Shaping a minibinder for an RNA polymerase sigma subunit

The starting design is a 94-residue minibinder that rests its first two helices, and the loop between them, against a largely helical surface of the RNA polymerase subunit sigma from Prevotellaceae. All structures and outcomes here are computed predictions, and none has been confirmed by experiment.

Target sequence: MDNSSDTLRLDKFSRQLHNYLLLAHKSALLVSDVDKANLNILLTMLGGLDKDIIDAYYGLFGETAKPVEQLALKYRVTQDALREIIAKDLHRLSISPEWQMMMRRMKPIVQKKIGFTI

Starting binder: SGLPLKILREARINVQAILSNPDATPRWAVAGLDAIKNKLEEVIAKGIGIPEAKKILKQTKKAKKLAEKGDPSLETALRELLRMVEEEIAAVEQ

Co-folded model of the target and the binder:
């Protein structure tokens, strides 16, 4: 399962959001219910289909994480097309002022874990 | 506590997140209200026990229209939505 995340073509800013989404799946301590509500608002900005893909890929909000192979079959696209959809979604959010504001408000330990320095 | 209370508390947090962010874009308010709307539609469809869900949904849709228009009445509509959610939390907690 870990190999699918390594095949995404992510720039530095998209990588920060990607890392936060992984953390949100793994750690209720570091990503609280309030943090998850804000994340849900952020992801809702993508639109319903794109949000469903991100929620499923990262296993958010009570879902188990789904591999690219399964999601590509579900949405009737190639695995590479699905990876591009995910990467474009992450890029669009990662450059948004809403994400930048969220990142600046994070605790320093979380900022460090996602690769946001300063 | 149960699923109805969890859903209502999440809605409260979402409304508060919109109200407490003075630098929020109109997109943030619309997205936050869409998140609440989608969850309430699910509640109604599945028959989850929130007696006032339809009224809260109606107010959520009203607030969303105001947010889309950039209408200055949005804050008032959000505070009414917050009041309705808080009342329903109190009712469900009984």

The binder's Ile13, on helix 1, lies against target Val34 and Ala37. In the loop, Asn21 touches target Met101 and Thr25 hydrogen-bonds to target Glu98. Helix 2 brings Arg27, Trp28 and Ala31 to the surface around target Ile41, Met45 and Glu98. Each round changes the binder and is compared with the current lead, initially this design.

What happens with Arg27Asp/Ala31Phe? Arg27 touches target Met45 and forms a salt bridge with Glu98, while Ala31 sits against target Ile41, Thr44 and Met45. Predicted affinity decreases sharply, and no reliable binding arrangement emerges. Aspartate may repel Glu98 and phenylalanine may crowd the surface, but their effects cannot be separated.

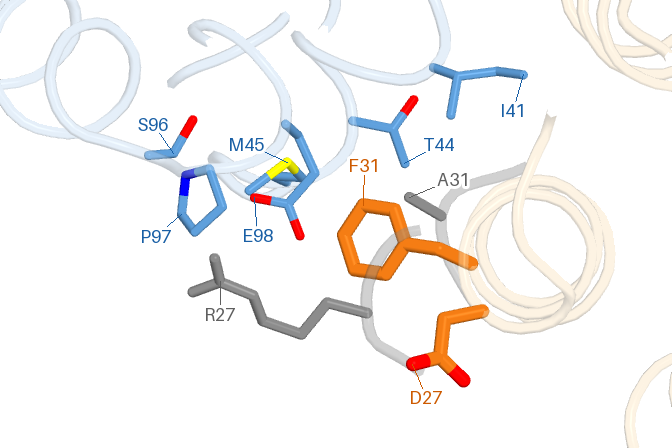
Arg27Asp/Ala31Phe near target Ile41, Met45 and Glu98, with old side chains gray, new ones orange and target residues blue. The close-ups each come from a single predicted structure, whose polar contacts are dashed; the discussion ignores those that don't recur across predictions.

How does Thr25Asp/Ala31Phe fare, keeping the arginine but replacing the threonine bonded to target Glu98 along with the same alanine? It underperforms badly in silico, and its placement is uncertain. Keeping Arg27 is not enough, perhaps because this pair also combines an acid near Glu98 with bulk at position 31.

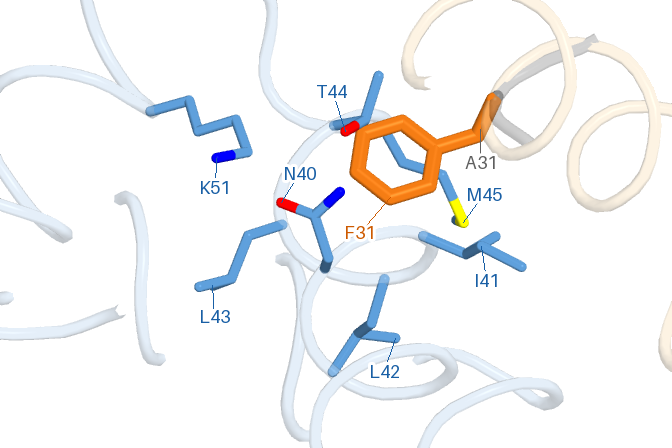
Ala31Phe near target Ile41, Thr44 and Met45, with the variant laid onto the earlier design's pose.

Does Ala35Tyr make a difference, at a helix 2 position that only grazes target Asn40 and Thr44? Predicted affinity is essentially unchanged, and the starting design stays. The tyrosine reaches target Thr44 and Lys51, and binder Asp23 gains a salt bridge with target Arg105, but Ile13 loses touch with target Val34. The gains and the loss may cancel.

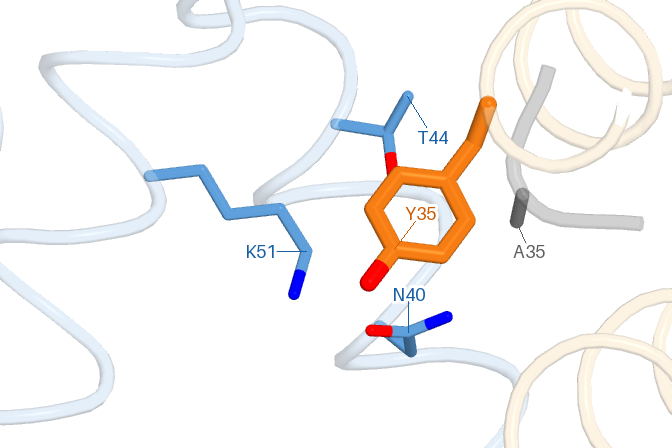
Ala35Tyr with target Asn40, Thr44 and Lys51.

What about Ala17Leu/Ala35Glu? Ala17, on helix 1, brushes target Asn38 and Ile41, and Ala35 is again only lightly engaged. The variant falls far behind in silico and has no dependable pose. Leucine may need more room than is available, or the new charge may be unwelcome.

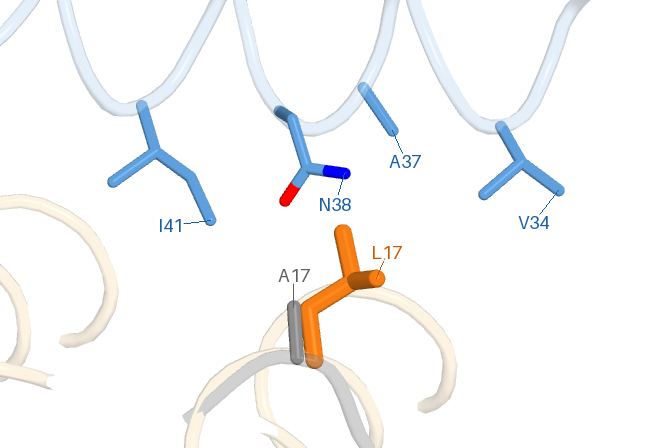
Ala17Leu with target Val34, Ala37, Asn38 and Ile41.

Where does Arg27Glu/Ala31Leu lead, replacing the salt-bridge partner of target Glu98 and the alanine against target Ile41, Thr44 and Met45? Predicted affinity decreases steeply, with no convincing placement. A longer acid would still face a like charge, and leucine is still much larger than alanine, so either could be responsible.

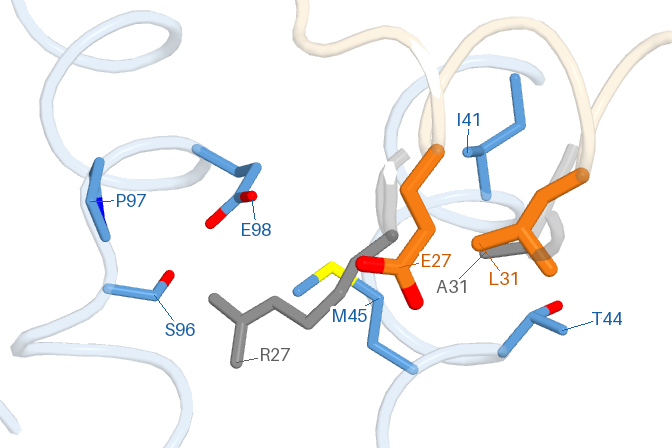
Arg27Glu/Ala31Leu near target Ile41, Thr44, Met45 and Glu98.

What is the effect of Trp28Arg/Ala35Leu? Trp28 lies among target Asn38, Ile41, Leu42 and Glu98, while Ala35 skims target Asn40 and Thr44. The pair underperforms by a wide margin in silico, and the complex is poorly defined. Arginine could pair with Glu98 but may suit the greasy isoleucine and leucine poorly, though the change at 35 could also contribute.

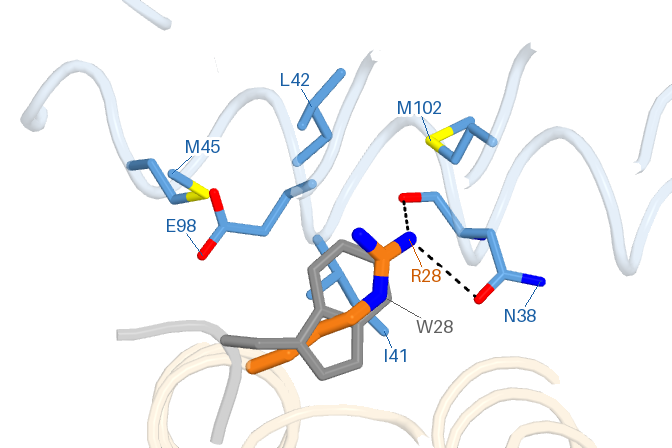
Trp28Arg with target Asn38, Ile41, Leu42, Met45, Glu98 and Met102.

How does the target receive Asn21Tyr/Gly32Lys? Asn21 rests on target Met101, and Gly32, on helix 2, just meets target Ile41. Predicted affinity decreases greatly, and no trustworthy pose is found. Both changes add bulk, and lysine would put a charge near a hydrophobic side chain, either of which might prevent a close approach.

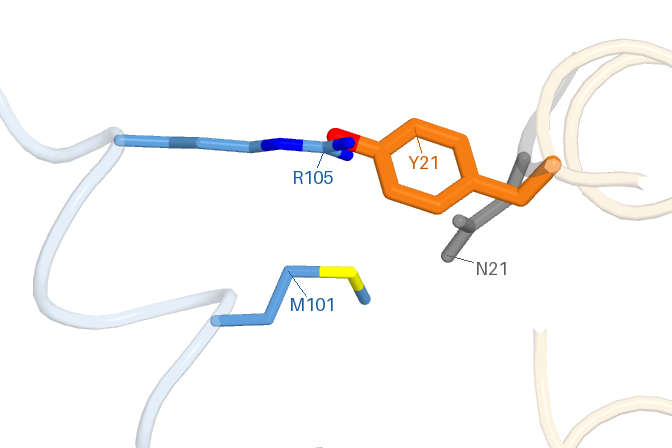
Asn21Tyr near target Met101 and Arg105, with the variant laid onto the earlier design's pose.

And Thr25Val alone, at the loop residue that hydrogen-bonds to target Glu98? It underperforms in silico, less drastically, and its pose is also uncertain. Valine has nearly the shape of threonine but a methyl in place of the hydroxyl, which suggests that the polar group matters.

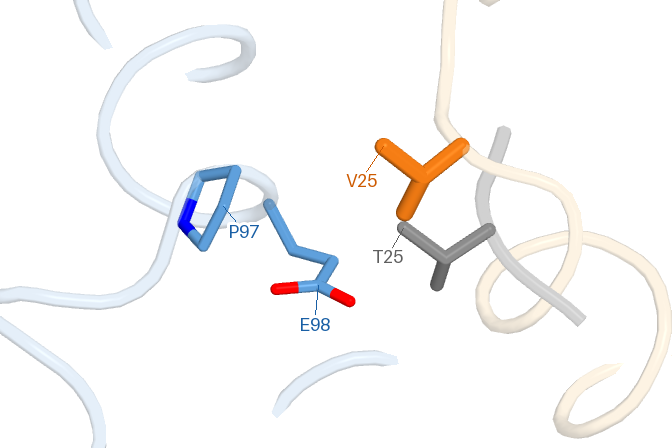
Thr25Val with target Pro97 and Glu98.

What follows from Thr25Asp/Arg27Asp, which replaces both polar partners of target Glu98? Predicted affinity decreases heavily, and the binder finds no settled position. The likely reason is that two carboxylates now stand where a hydroxyl and a positive charge complemented the glutamate.

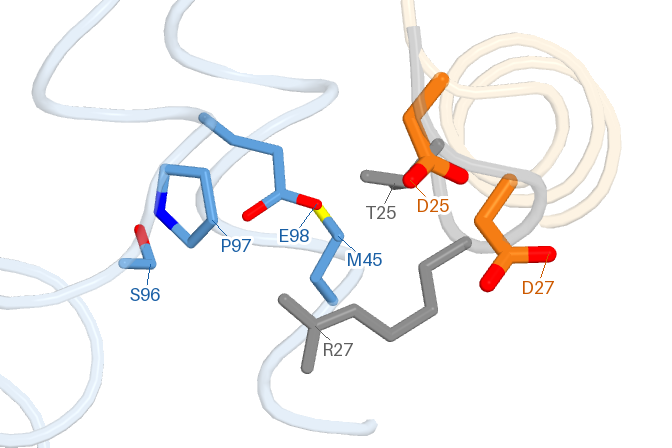
Thr25Asp/Arg27Asp with target Met45, Ser96, Pro97 and Glu98.

How does Ile13Gly/Ala35Tyr compare? Ile13 leans on target Val34 and Ala37, and Ala35 hardly reaches target Asn40 and Thr44. This variant far outperforms the starting design in silico and becomes the current lead. Gly13 only grazes Ala37, while Tyr35 lies against target Asn40 and Lys51. Binder Asn14 gains a hydrogen bond to Asn40, and Ala17 settles onto Ala37. Removing the isoleucine may let helix 1 sit more snugly. Since the tyrosine alone made no real difference, the glycine appears important, though it may need the tyrosine's help.

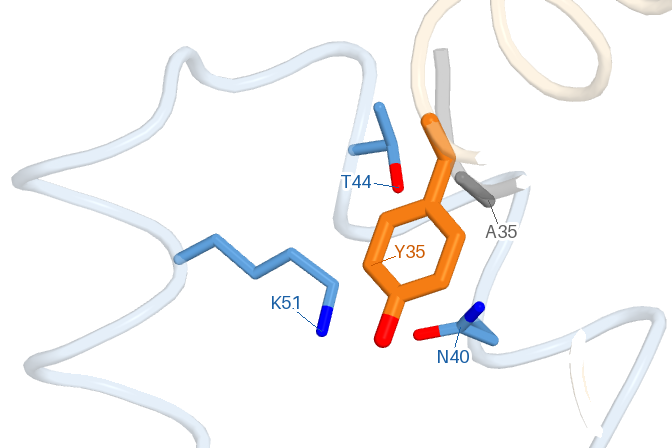
Ala35Tyr with target Asn40, Thr44 and Lys51.

Does Pro22Glu matter, at a loop position in faint contact with target Arg105? Predicted affinity holds about level, so the proline stays. Binder Thr25 now also presses against target Glu98, but the new glutamate still only brushes Arg105. Opposite charges seem to offer little with so slight a contact.

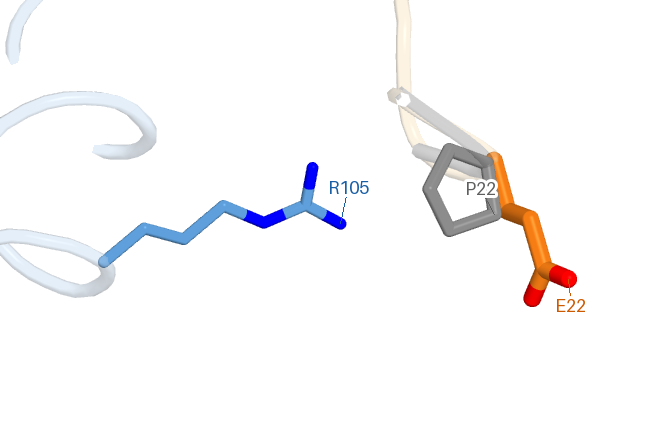
Pro22Glu with target Arg105.

What does Tyr35Ile do, exchanging the ring that lies on target Asn40 and Lys51? It performs on a par with the current lead in silico and is not kept. Isoleucine touches target Asn40, Ile41 and Thr44, and binder Thr25 rests against target Glu98. However, binder Asn14 loses its hold on Asn40 and Ile41, and Ala17 leaves target Ala37. Position 35 appears to accept different shapes, with contacts traded elsewhere.

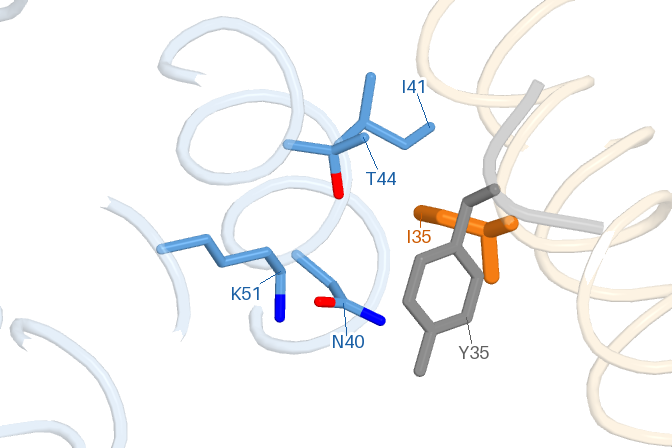
Tyr35Ile with target Asn40, Ile41, Thr44 and Lys51.

How about Trp28Phe? In the current lead, the tryptophan touches target Asn38, Ile41, Leu42, Glu98 and Met102. Predicted affinity increases, and the change is carried forward. Phenylalanine keeps Asn38, Ile41 and Glu98 but gives up Leu42 and Met102. Binder Thr25 gains packing against Glu98, while Asn14 loses its hydrogen bond to target Asn40. A smaller aromatic ring may fit more comfortably, although the contacts alone do not explain the gain.

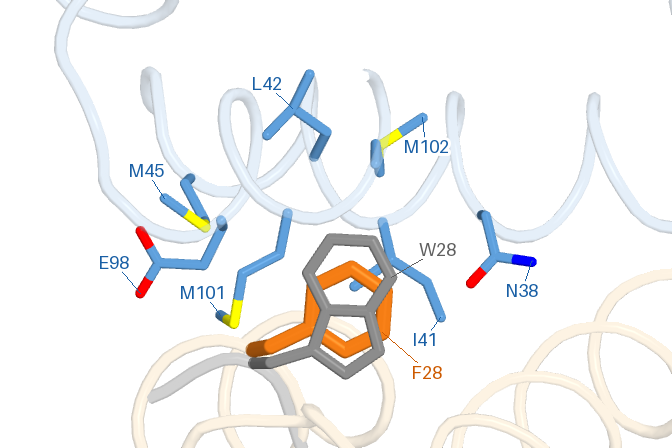
Trp28Phe with target Asn38, Ile41, Leu42, Met45, Glu98, Met101 and Met102.

What comes of Pro26Lys/Ala29Ile, at helix 2 positions with no lasting target contact? The pair outperforms the current lead in silico and takes its place. Neither new residue touches the target consistently, so the contacts offer no explanation. One or both may steady the helix that presents Arg27 and Phe28.

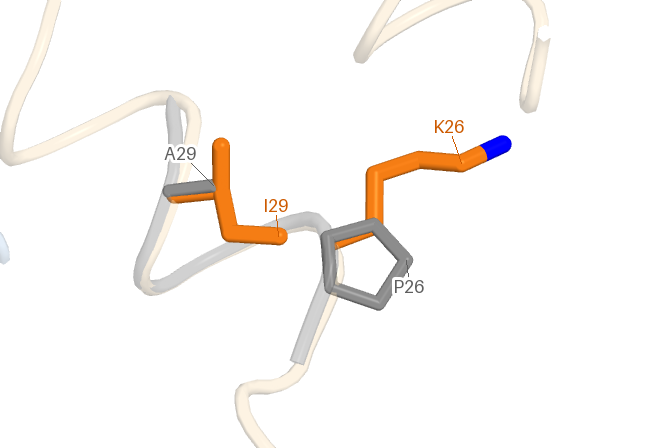
Pro26Lys/Ala29Ile, with no target residue close enough to be drawn.

What does Ala31Arg bring, replacing a methyl group that now rests on target Thr44? Predicted affinity decreases dramatically, and the alanine stays. Arginine contacts target Glu98 instead, and the binder adopts a different pose. The original arrangement probably lacks room for a long side chain, which would also fit the earlier pairs containing phenylalanine or leucine here.

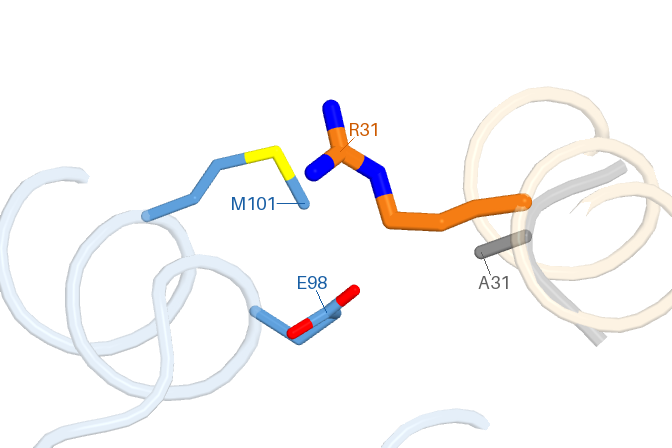
Ala31Arg with target Glu98 and Met101, with the old binder laid onto the new pose.

How does Asn14His/Phe28Met turn out? Asn14 touches target Ile41, and Phe28 meets target Asn38, Ile41 and Glu98. The variant underperforms severely in silico and is dropped. The pose shifts, with His14 against target Asn40 and Met28 against target Ile41, Leu42 and Glu98. Binder Asn21 loses a hydrogen bond to target Arg105, and Tyr35 comes away from Asn40. Flexible methionine may locate the helix less well than a ring, or histidine may displace helix 1.

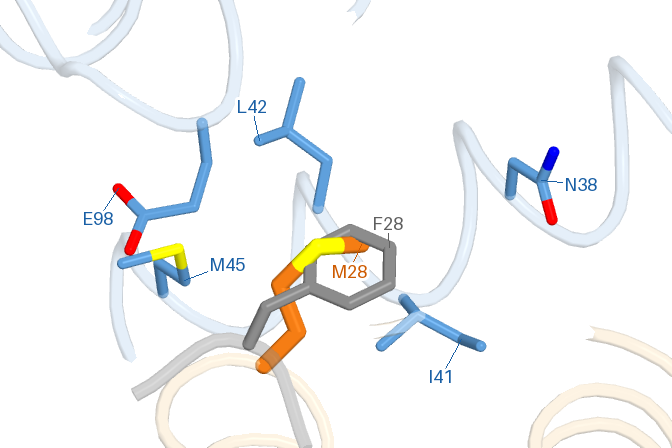
Phe28Met with target Asn38, Ile41, Leu42, Met45 and Glu98.

The best design overall carries Ile13Gly/Pro26Lys/Trp28Phe/Ala29Ile/Ala35Tyr. It far outperforms the starting design in silico, and its interface is predicted with confidence.

Final binder: SGLPLKILREARGNVQAILSNPDATKRFIVAGLDYIKNKLEEVIAKGIGIPEAKKILKQTKKAKKLAEKGDPSLETALRELLRMVEEEIAAVEQ

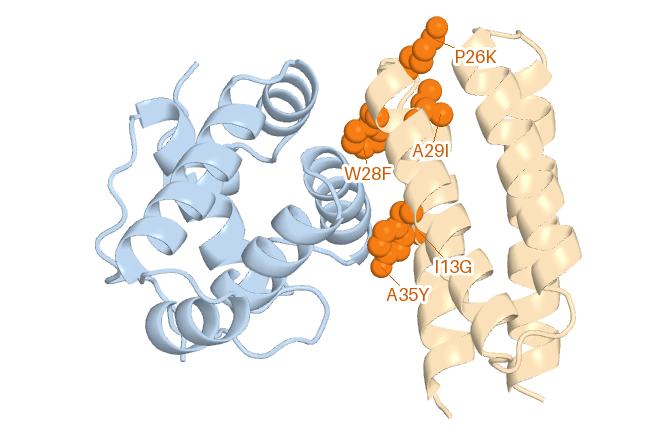
The whole final complex, with the target pale blue, the binder pale orange and side chains that differ from the start as orange spheres.

For this target, the predictions favor surrounding its Glu98 with a hydroxyl at binder position 25 and a positive charge at 27, where arginine also lies on target Met45. They favor an aromatic ring at 28 against target Asn38, Ile41 and Glu98, with phenylalanine ahead of tryptophan, and a small side chain at 31 against target Thr44. The interface is completed by binder Asn14 on target Ile41, Ala17 on target Ala37, Asn21 bonded to target Arg105, and tyrosine or isoleucine at 35 on target Asn40. Glycine at 13 is favored alongside Tyr35, as is Lys26 with Ile29 away from the contact surface.

The predictions disfavor losing the hydroxyl at 25 and adding bulk at 31. Acids at 25 or 27, non-aromatic residues at 28 and larger residues at 14, 17, 21 or 32 also look risky, though that evidence comes only from paired changes.